# Remodelling a nanobody interface on a cyclophilin-like domain

The target is a cyclophilin-like domain-containing protein from Oscillospiraceae, and the sequence shown may be one domain of it. The binder is a nanobody, a single antibody domain that meets its target mainly through three loops, CDR1, CDR2 and CDR3. Both chains are numbered sequentially from their first residue.

Target sequence: MQTIEIIASGQTFTAALNGSKAAQALAAKLPLTITMQELHGNEKYHYFSDTLPADAQRVGTIRAGDLMLYGSDCLVLFYQTFSTAHTYTPLGSITDPSGLAEALGSDRVQVTFRAAEG

Starting nanobody sequence: QVQLVESGGGLVQPGGSLRLSCAASGFTLRRYLVGWFRQDPGKEREFVAALEPDSDVAAYADSVKGRFTISRDNAKNTLYLQMNNPKPEDTAVYYCARPLLIPLGYSPSDFDYWGQGTQVTVSS

Modelled complex:
């Protein structure tokens, strides 16, 4: 487990990455600043140019603050809670997602991911 | 350019089997959600089956679950639908399809690229 910070619109959110190979591969990319695109009013996404070691599974319920990999190259940060039939590789989650939807907004947004204590 | 080309349709007897193929070009099939839909004359397209990207996890419409199997051959960049124990109500034009982005669900409106279709007729 690794603690990271997710920063958007001047607000910092603490997240815990799980121990999966995909989460470790994401951690190796940090610090990472990307422009994330809006989708469906519930998630922001970013396609990497390379792949991460995916291990997709049915997750059932997405919760606000969940960080997932869709397919092998699409980082997804969810900011609403909803049910899904899609599969994802779970990467981790924001501990307290209060204010996350407002910080991410309704359009594309610059998001920084960095190791905690940096 | 993204292309999807279905083949393998035809006449099949109830209780027999048929395998449909969808050759994909212009993209790597395993990297996207891909699915099969079907359409009766005068009706809307309906979901049959889908394969999630980078996994072997499949979703099926209740009407085909246990009888149809979706699969892909990544080396051939080809999607399959194995139709076992077909029934007269499975008679339709079958389409393979792919969304542009992560789809909301498995409705036809969530999919953006479509093949031309292949006719399956199950004799009564």
């Amino acid at each position: 487990m690794q603690t990271i910070e997710i920063i958007a619109s001047g607000q910092t959110f603490t997240a815990a990455l799980n121990g999966s190979k995909a989460a470790q591969a994401l951690a190796a990319k940090l610090p990472l600043t990307i422009t994330m695109q809006e989708l469906h009013g519930n998630e922001k996404y970013h396609y990497f140019s390379d792949t991460l070691p995916a291990d997709a599974q049915r997750v059932g319920t997405i919760r606000a603050g969940d960080l997932m990999l869709y397919g092998s190259d699409c980082l997804v940060l969810f900011y609403q809670t909803f049910s899904t039939a899609h599969t994802y590789t779970p990467l981790g989650s924001i501990t307290d997602p209060s204010g996350l939807a407002e910080a991410l907004g309704s359009d594309r947004v610059q998001v920084t991911f960095r190791a905690a204590e940096g | 350019q993204v292309q999807l080309v279905e083949s393998g349709g035809g006449l099949v007897q109830p209780g027999g089997s048929l395998r449909l193929s969808c050759a994909a070009s212009g993209f790597t099939l395993r990297r996207y959600l891909v699915g099969w839909f079907r359409q009766d004359p005068g009706k809307e397209r309906e979901f049959v089956a889908a394969l999630e990207p980078d996994s072997d996890v499949a979703a099926y419409a209740d009407s085909v679950k246990g009888r149809f199997t979706i699969s892909r051959d990544n080396a051939k960049n080809t999607l399959y639908l194995q139709m076992n124990n077909p029934k007269p109500e499975d008679t339709a034009v079958y389409y393979c399809a792919r969304p542009l982005l992560i789809p909301l669900g498995y409705s036809p409106s969530d999919f953006d690229y479509w093949g031309q279709g292949t006719q399956v007729t199950v004799s009564s």

The modelled site combines strand residues of the target, among them L39, Y45, Y70 and D73, with loop residues such as H40, R58, S72, H86 and T87. It is a mixed surface of aromatic, polar and charged groups. In the starting complex, R31 in the binder's CDR1 formed a salt bridge with target D73. In CDR2, E52 hydrogen-bonded to H86 and to the backbone of T87, while P53, D54, V57 and A58 lay along Y70 to S72, R58 and T87. In CDR3, L101 to L104 and Y106 covered L39, H40, Y45, Y70, A85 and H86.

Every structure and every effect on binding described here was computed, by a structure prediction model that also scored the interface; nothing was measured. Each mutant was compared with the best design up to that point, called the reference.

## CDR3 at H86 and CDR2 at T87

The first mutant carried the substitution P103V in CDR3. P103 packed against target H86 and also hydrogen-bonded to it through its own backbone. The substitution is predicted to improve binding, and V103 entered the reference. V103 kept the backbone hydrogen bond but lost the packing on H86. Its neighbors shifted: L101 exchanged L39 for Y47, and the backbone hydrogen bond of I102 moved from H40 to Y47. Proline's ring restricts the backbone, so its removal may have allowed this shift.

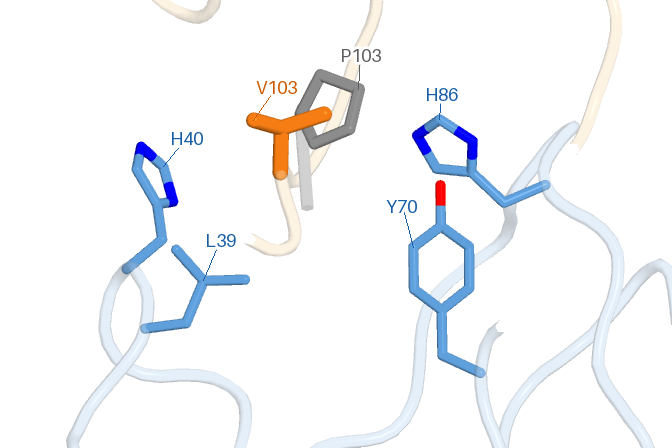
Substitution P103V near target residues L39, H40, Y70 and H86, with the old side chain in gray, the new one in orange and the target's residues in blue. Throughout, dashed lines are the polar contacts of just the one model drawn; the discussion ignores those that don't recur across predictions.

The next substitution, V57F, was in CDR2, where V57 packed on target T87. It is expected to enhance affinity, and F57 was carried forward. The phenyl ring reached Q57 and R58 of the target as well as T87, and the neighboring D54 gained packing on S72. The larger aromatic side chain probably covers more of this surface than valine could.

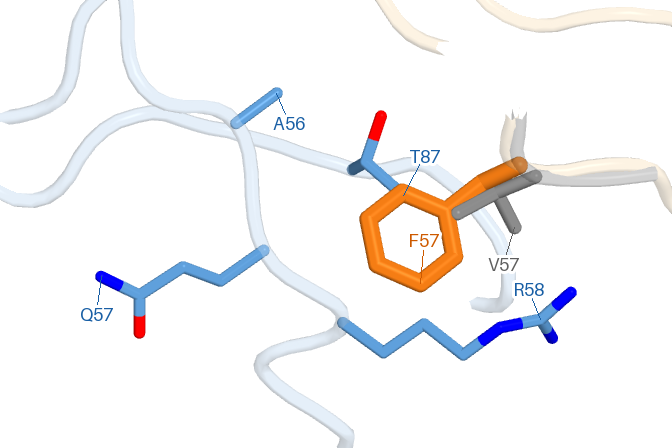
Substitution V57F near target residues A56, Q57, R58 and T87.

## From Y70 and G71 to A85 and H86

P53N altered the CDR2 residue that packed against target Y70 and G71. The mutant is predicted to destabilize the complex by a large margin, so P53 stayed in the reference. N53 still packed on Y70 but not on G71. Nearby, E52 lost its hydrogen bond to the backbone of T87 and D54 its packing on S72, although the backbone of G105 gained a hydrogen bond to H86. A polar amide is likely a poorer partner for this patch than proline's nonpolar ring.

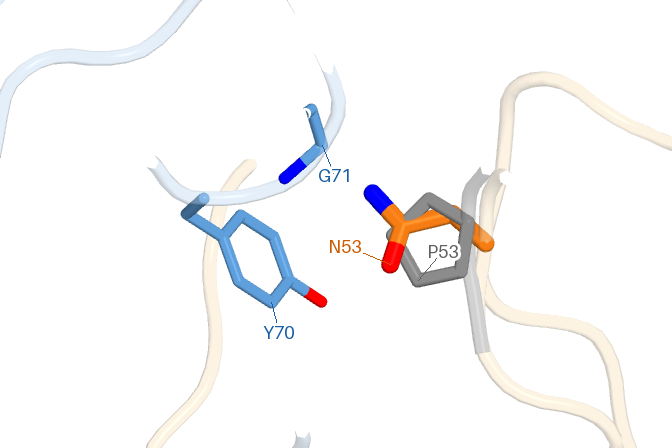
Substitution P53N near target residues Y70 and G71.

At the far end of CDR3, Y106 packed on target A85 and H86. The substitution Y106H is expected to reduce affinity strongly, and the reference was unchanged. H106 kept only a slight contact with H86. Two contacts with S72 also disappeared, a hydrogen bond from R31 and packing by D54. Histidine's smaller, more polar ring may cover A85 and H86 less well than tyrosine.

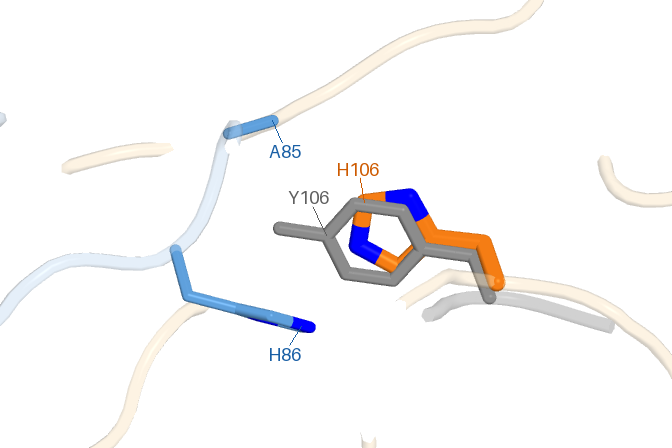
Substitution Y106H near target residues A85 and H86.

## CDR2 and CDR1 beside R58 and D73

F57S returned to the CDR2 position now occupied by phenylalanine, which packed on target Q57, R58 and T87. Predicted binding was greatly reduced, and F57 was retained. S57 formed a hydrogen bond to R58, but all three packing contacts were gone. That single polar contact apparently did not make up for the lost aromatic surface.

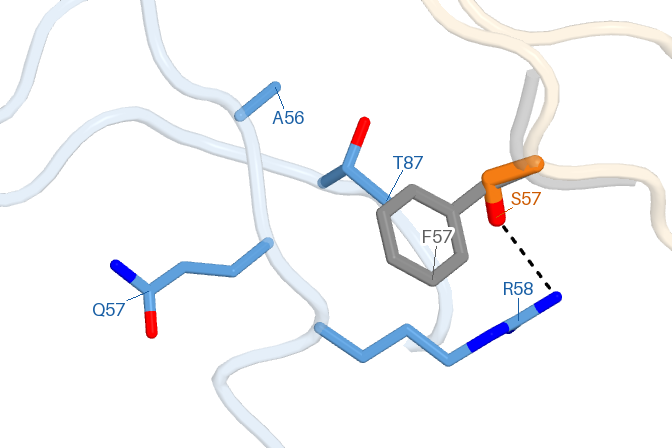
Substitution F57S near target residues A56, Q57, R58 and T87.

In CDR1, R31 hydrogen-bonded to target S72 and formed a salt bridge with D73. The substitution R31S is predicted to impair binding severely, so the arginine remained. S31 made no lasting contact with the target. Serine is short and uncharged, so it could not replace the salt bridge to the acidic D73, which probably accounts for much of the loss.

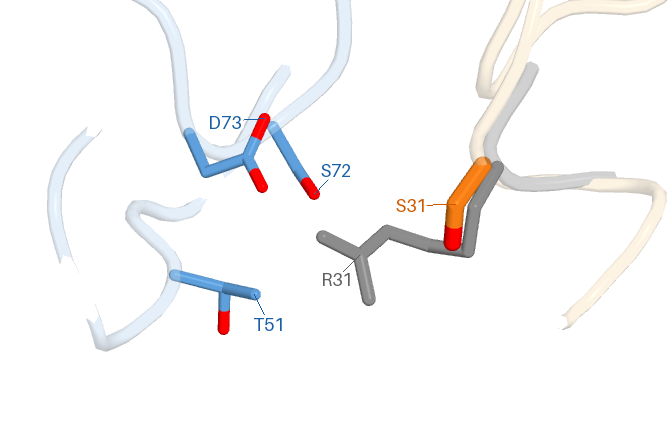
Substitution R31S near target residues T51, S72 and D73.

## Around H40, Y70 and H86

L104Y changed a CDR3 leucine that packed on target L39 and H40 and whose backbone hydrogen-bonded to H86. The substitution is predicted to stabilize the complex, and Y104 joined the reference. Y104 kept the backbone hydrogen bond and the packing on H40, and traded L39 for F82. Elsewhere, Y106 gained a hydrogen bond to H86, while D54 lost its packing on S72. An aromatic ring probably suits the ring-bearing H40 and F82 better than leucine does.

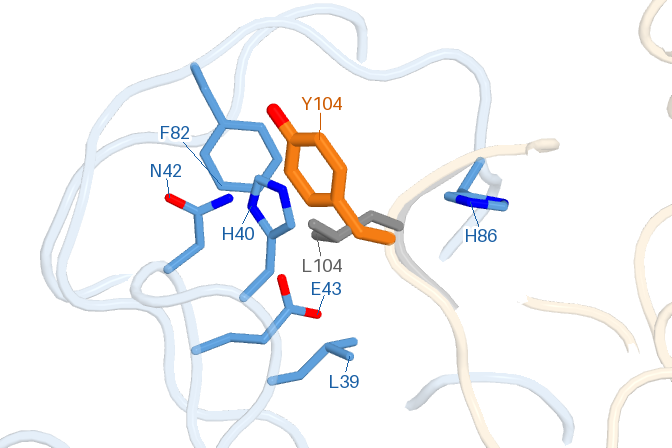
Substitution L104Y near target residues L39, H40, N42, E43, F82 and H86.

L33, at the end of CDR1, made only slight contact with target Y70 and H86. The substitution L33F is expected to reduce affinity by a wide margin, and L33 was kept. F33 could not be placed with confidence, so the contacts give no direct explanation. One possibility is that the bulkier ring does not fit in the space leucine occupied.

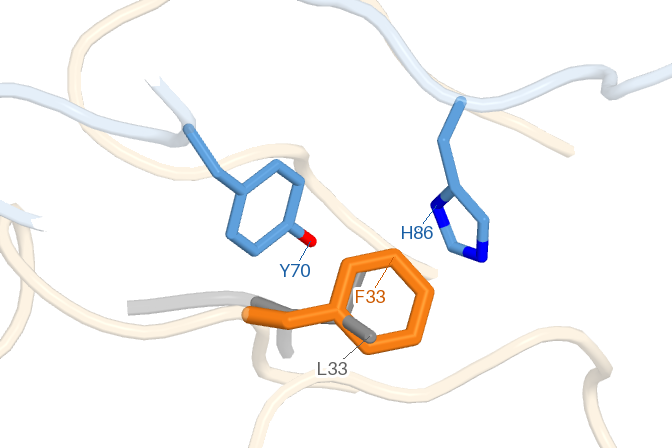
Substitution L33F near target residues Y70 and H86.

V103P restored the original CDR3 proline, this time alongside F57 and Y104. V103 touched the target through its backbone hydrogen bond to H86. The mutant is predicted to bind far less well than the reference, which therefore kept its valine. P103 retained that hydrogen bond and regained packing on H86, while L101 and the backbone of I102 went back from Y47 to L39 and H40 respectively. I102 also lost its packing on Y45. The extra contact with H86 seems to matter less than the arrangement of the neighboring residues.

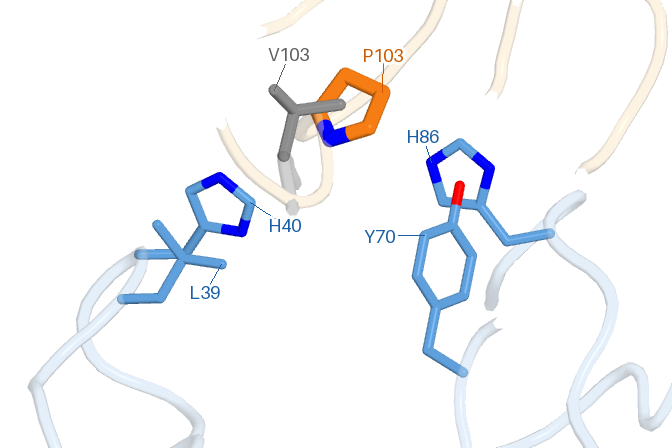
Substitution V103P near target residues L39, H40, Y70 and H86.

E52H replaced a CDR2 glutamate that hydrogen-bonded to target H86 and to the backbone of T87, and packed on both residues. The substitution is predicted to destabilize the complex strongly, and E52 stayed. The model gave no dependable position for H52, so its contacts cannot be described. Histidine lacks glutamate's negative charge, and may not reproduce its hydrogen bonds.

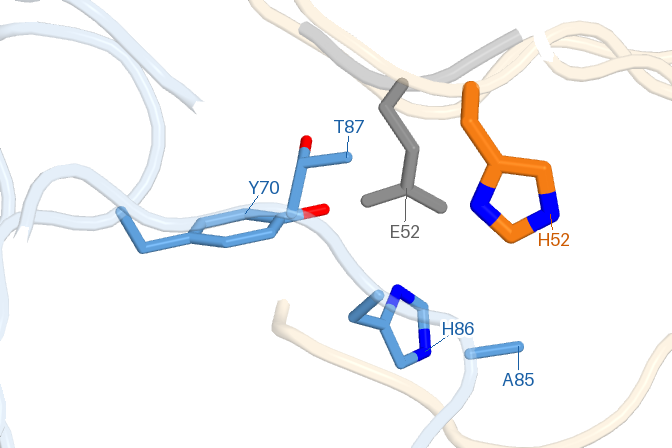
Substitution E52H near target residues Y70, A85, H86 and T87.

## CDR3 and CDR2 over the strands

I102, in the middle of CDR3, packed on target L39, Y45, Y70 and C74, and its backbone hydrogen-bonded to Y47. With the substitution I102K, predicted binding was improved, and K102 became part of the reference. K102 kept every one of those contacts and added packing on V76 and Y88, a hydrogen bond to Y88 and a salt bridge with E43. Its positive charge probably complements the acidic E43, a partner that isoleucine could not use.

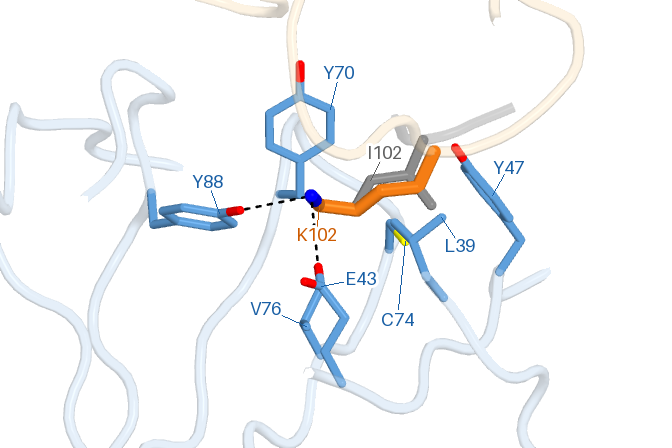
Substitution I102K near target residues L39, E43, Y47, Y70, C74, V76 and Y88.

Y106 was changed again, now to arginine, at a point where the tyrosine packed on target A85 and H86. Y106R is expected to lower affinity greatly, and Y106 was kept. R106 made only a glancing contact with A85, and K102 lost its packing on Y45 and C74. Like histidine before it, arginine lacks tyrosine's large aromatic surface, which may be what this position needs.

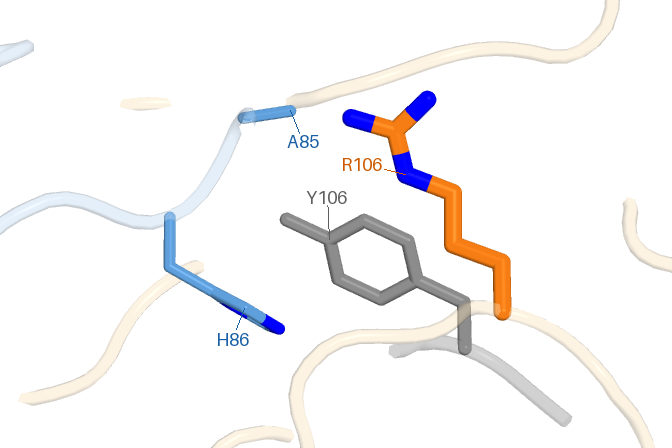
Substitution Y106R near target residues A85 and H86.

K102L tested a nonpolar side chain where lysine formed the salt bridge with target E43, the hydrogen bond to Y88 and a broad set of packing contacts. The substitution is predicted to impair binding strongly, and K102 remained. L102 still packed on L39, Y45, Y70 and C74, and kept the backbone hydrogen bond to Y47, but it lost E43, V76 and Y88. Much of lysine's benefit therefore probably comes from its charged, polar end.

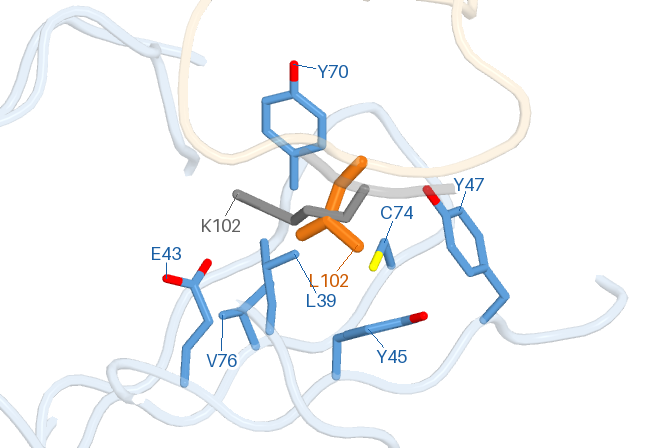
Substitution K102L near target residues L39, E43, Y45, Y47, Y70, C74 and V76.

P53G removed the side chain of the CDR2 proline that packed on target Y70 and G71. A large loss of predicted affinity followed, and the proline was retained. G53 had no reliable modelled position. Glycine offers no side chain to cover Y70, which agrees with the idea that proline's nonpolar ring is useful here.

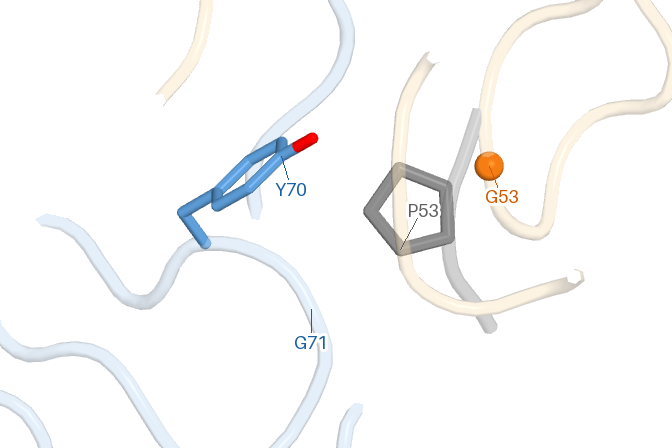
Substitution P53G near target residues Y70 and G71.

L101Y changed a CDR3 leucine that packed on target Y45 and Y47. Predicted binding was essentially unchanged, and the reference kept L101. Y101 packed on the same two tyrosines, so either side chain appears able to cover them.

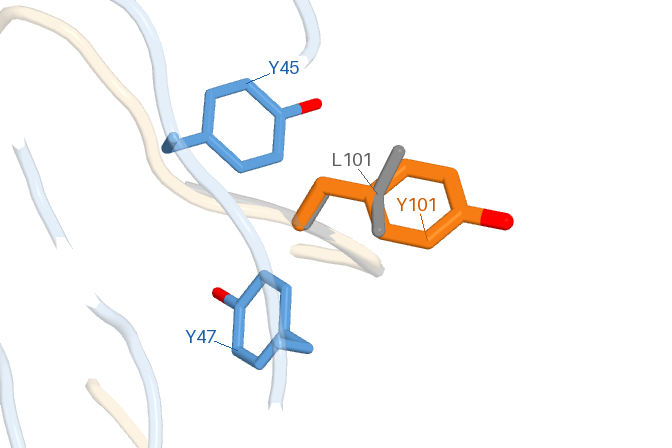
Substitution L101Y near target residues Y45 and Y47.

## The final design

The best design overall combines V57F, I102K, P103V and L104Y. Its predicted binding is far better than that of the starting nanobody, and its modelled interface is confident. E52 now also hydrogen-bonds to target Y70, and Y104 packs on N42 as well as H40 and F82.

Final nanobody sequence: QVQLVESGGGLVQPGGSLRLSCAASGFTLRRYLVGWFRQDPGKEREFVAALEPDSDFAAYADSVKGRFTISRDNAKNTLYLQMNNPKPEDTAVYYCARPLLKVYGYSPSDFDYWGQGTQVTVSS

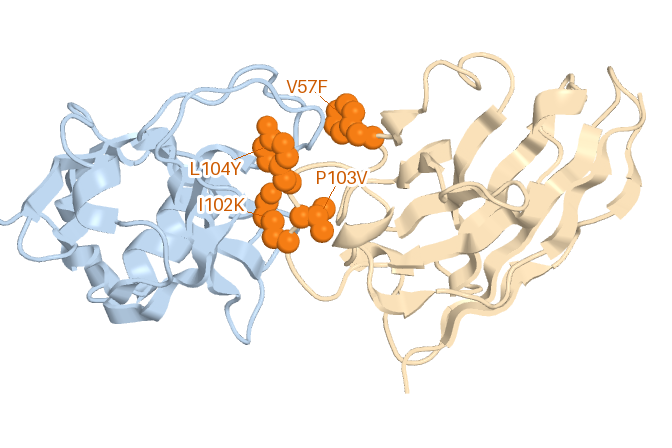
The whole final complex, with the target in pale blue, the binder in pale orange and the side chains that differ from the start shown as orange spheres.

## What this target wants from a binder

The predictions favor charges matched to the target's acidic residues. Arginine at 31 pairs with D73, and lysine at 102 pairs with E43 while its side chain also packs across the strands. Serine at 31, and isoleucine or leucine at 102, were predicted to be weaker.

They also favor broad aromatic side chains at the loop edges: phenylalanine at 57 over Q57, R58 and T87, tyrosine at 104 near H40 and F82, and tyrosine at 106 against A85 and H86. Small or polar replacements at 57 and 106 are best avoided. Size alone is no guide, however, since phenylalanine at 33 was expected to be harmful.

Proline is favored at 53, beside Y70 and G71, over asparagine or glycine. At 103 the preference reverses: valine was predicted to be better than proline in two different backgrounds, though the contacts only partly explain why. Glutamate at 52 appears valuable for its hydrogen bonds to H86 and T87, but histidine was the only alternative tried. Position 101 seems more tolerant, with leucine and tyrosine predicted to be equivalent against Y45 and Y47.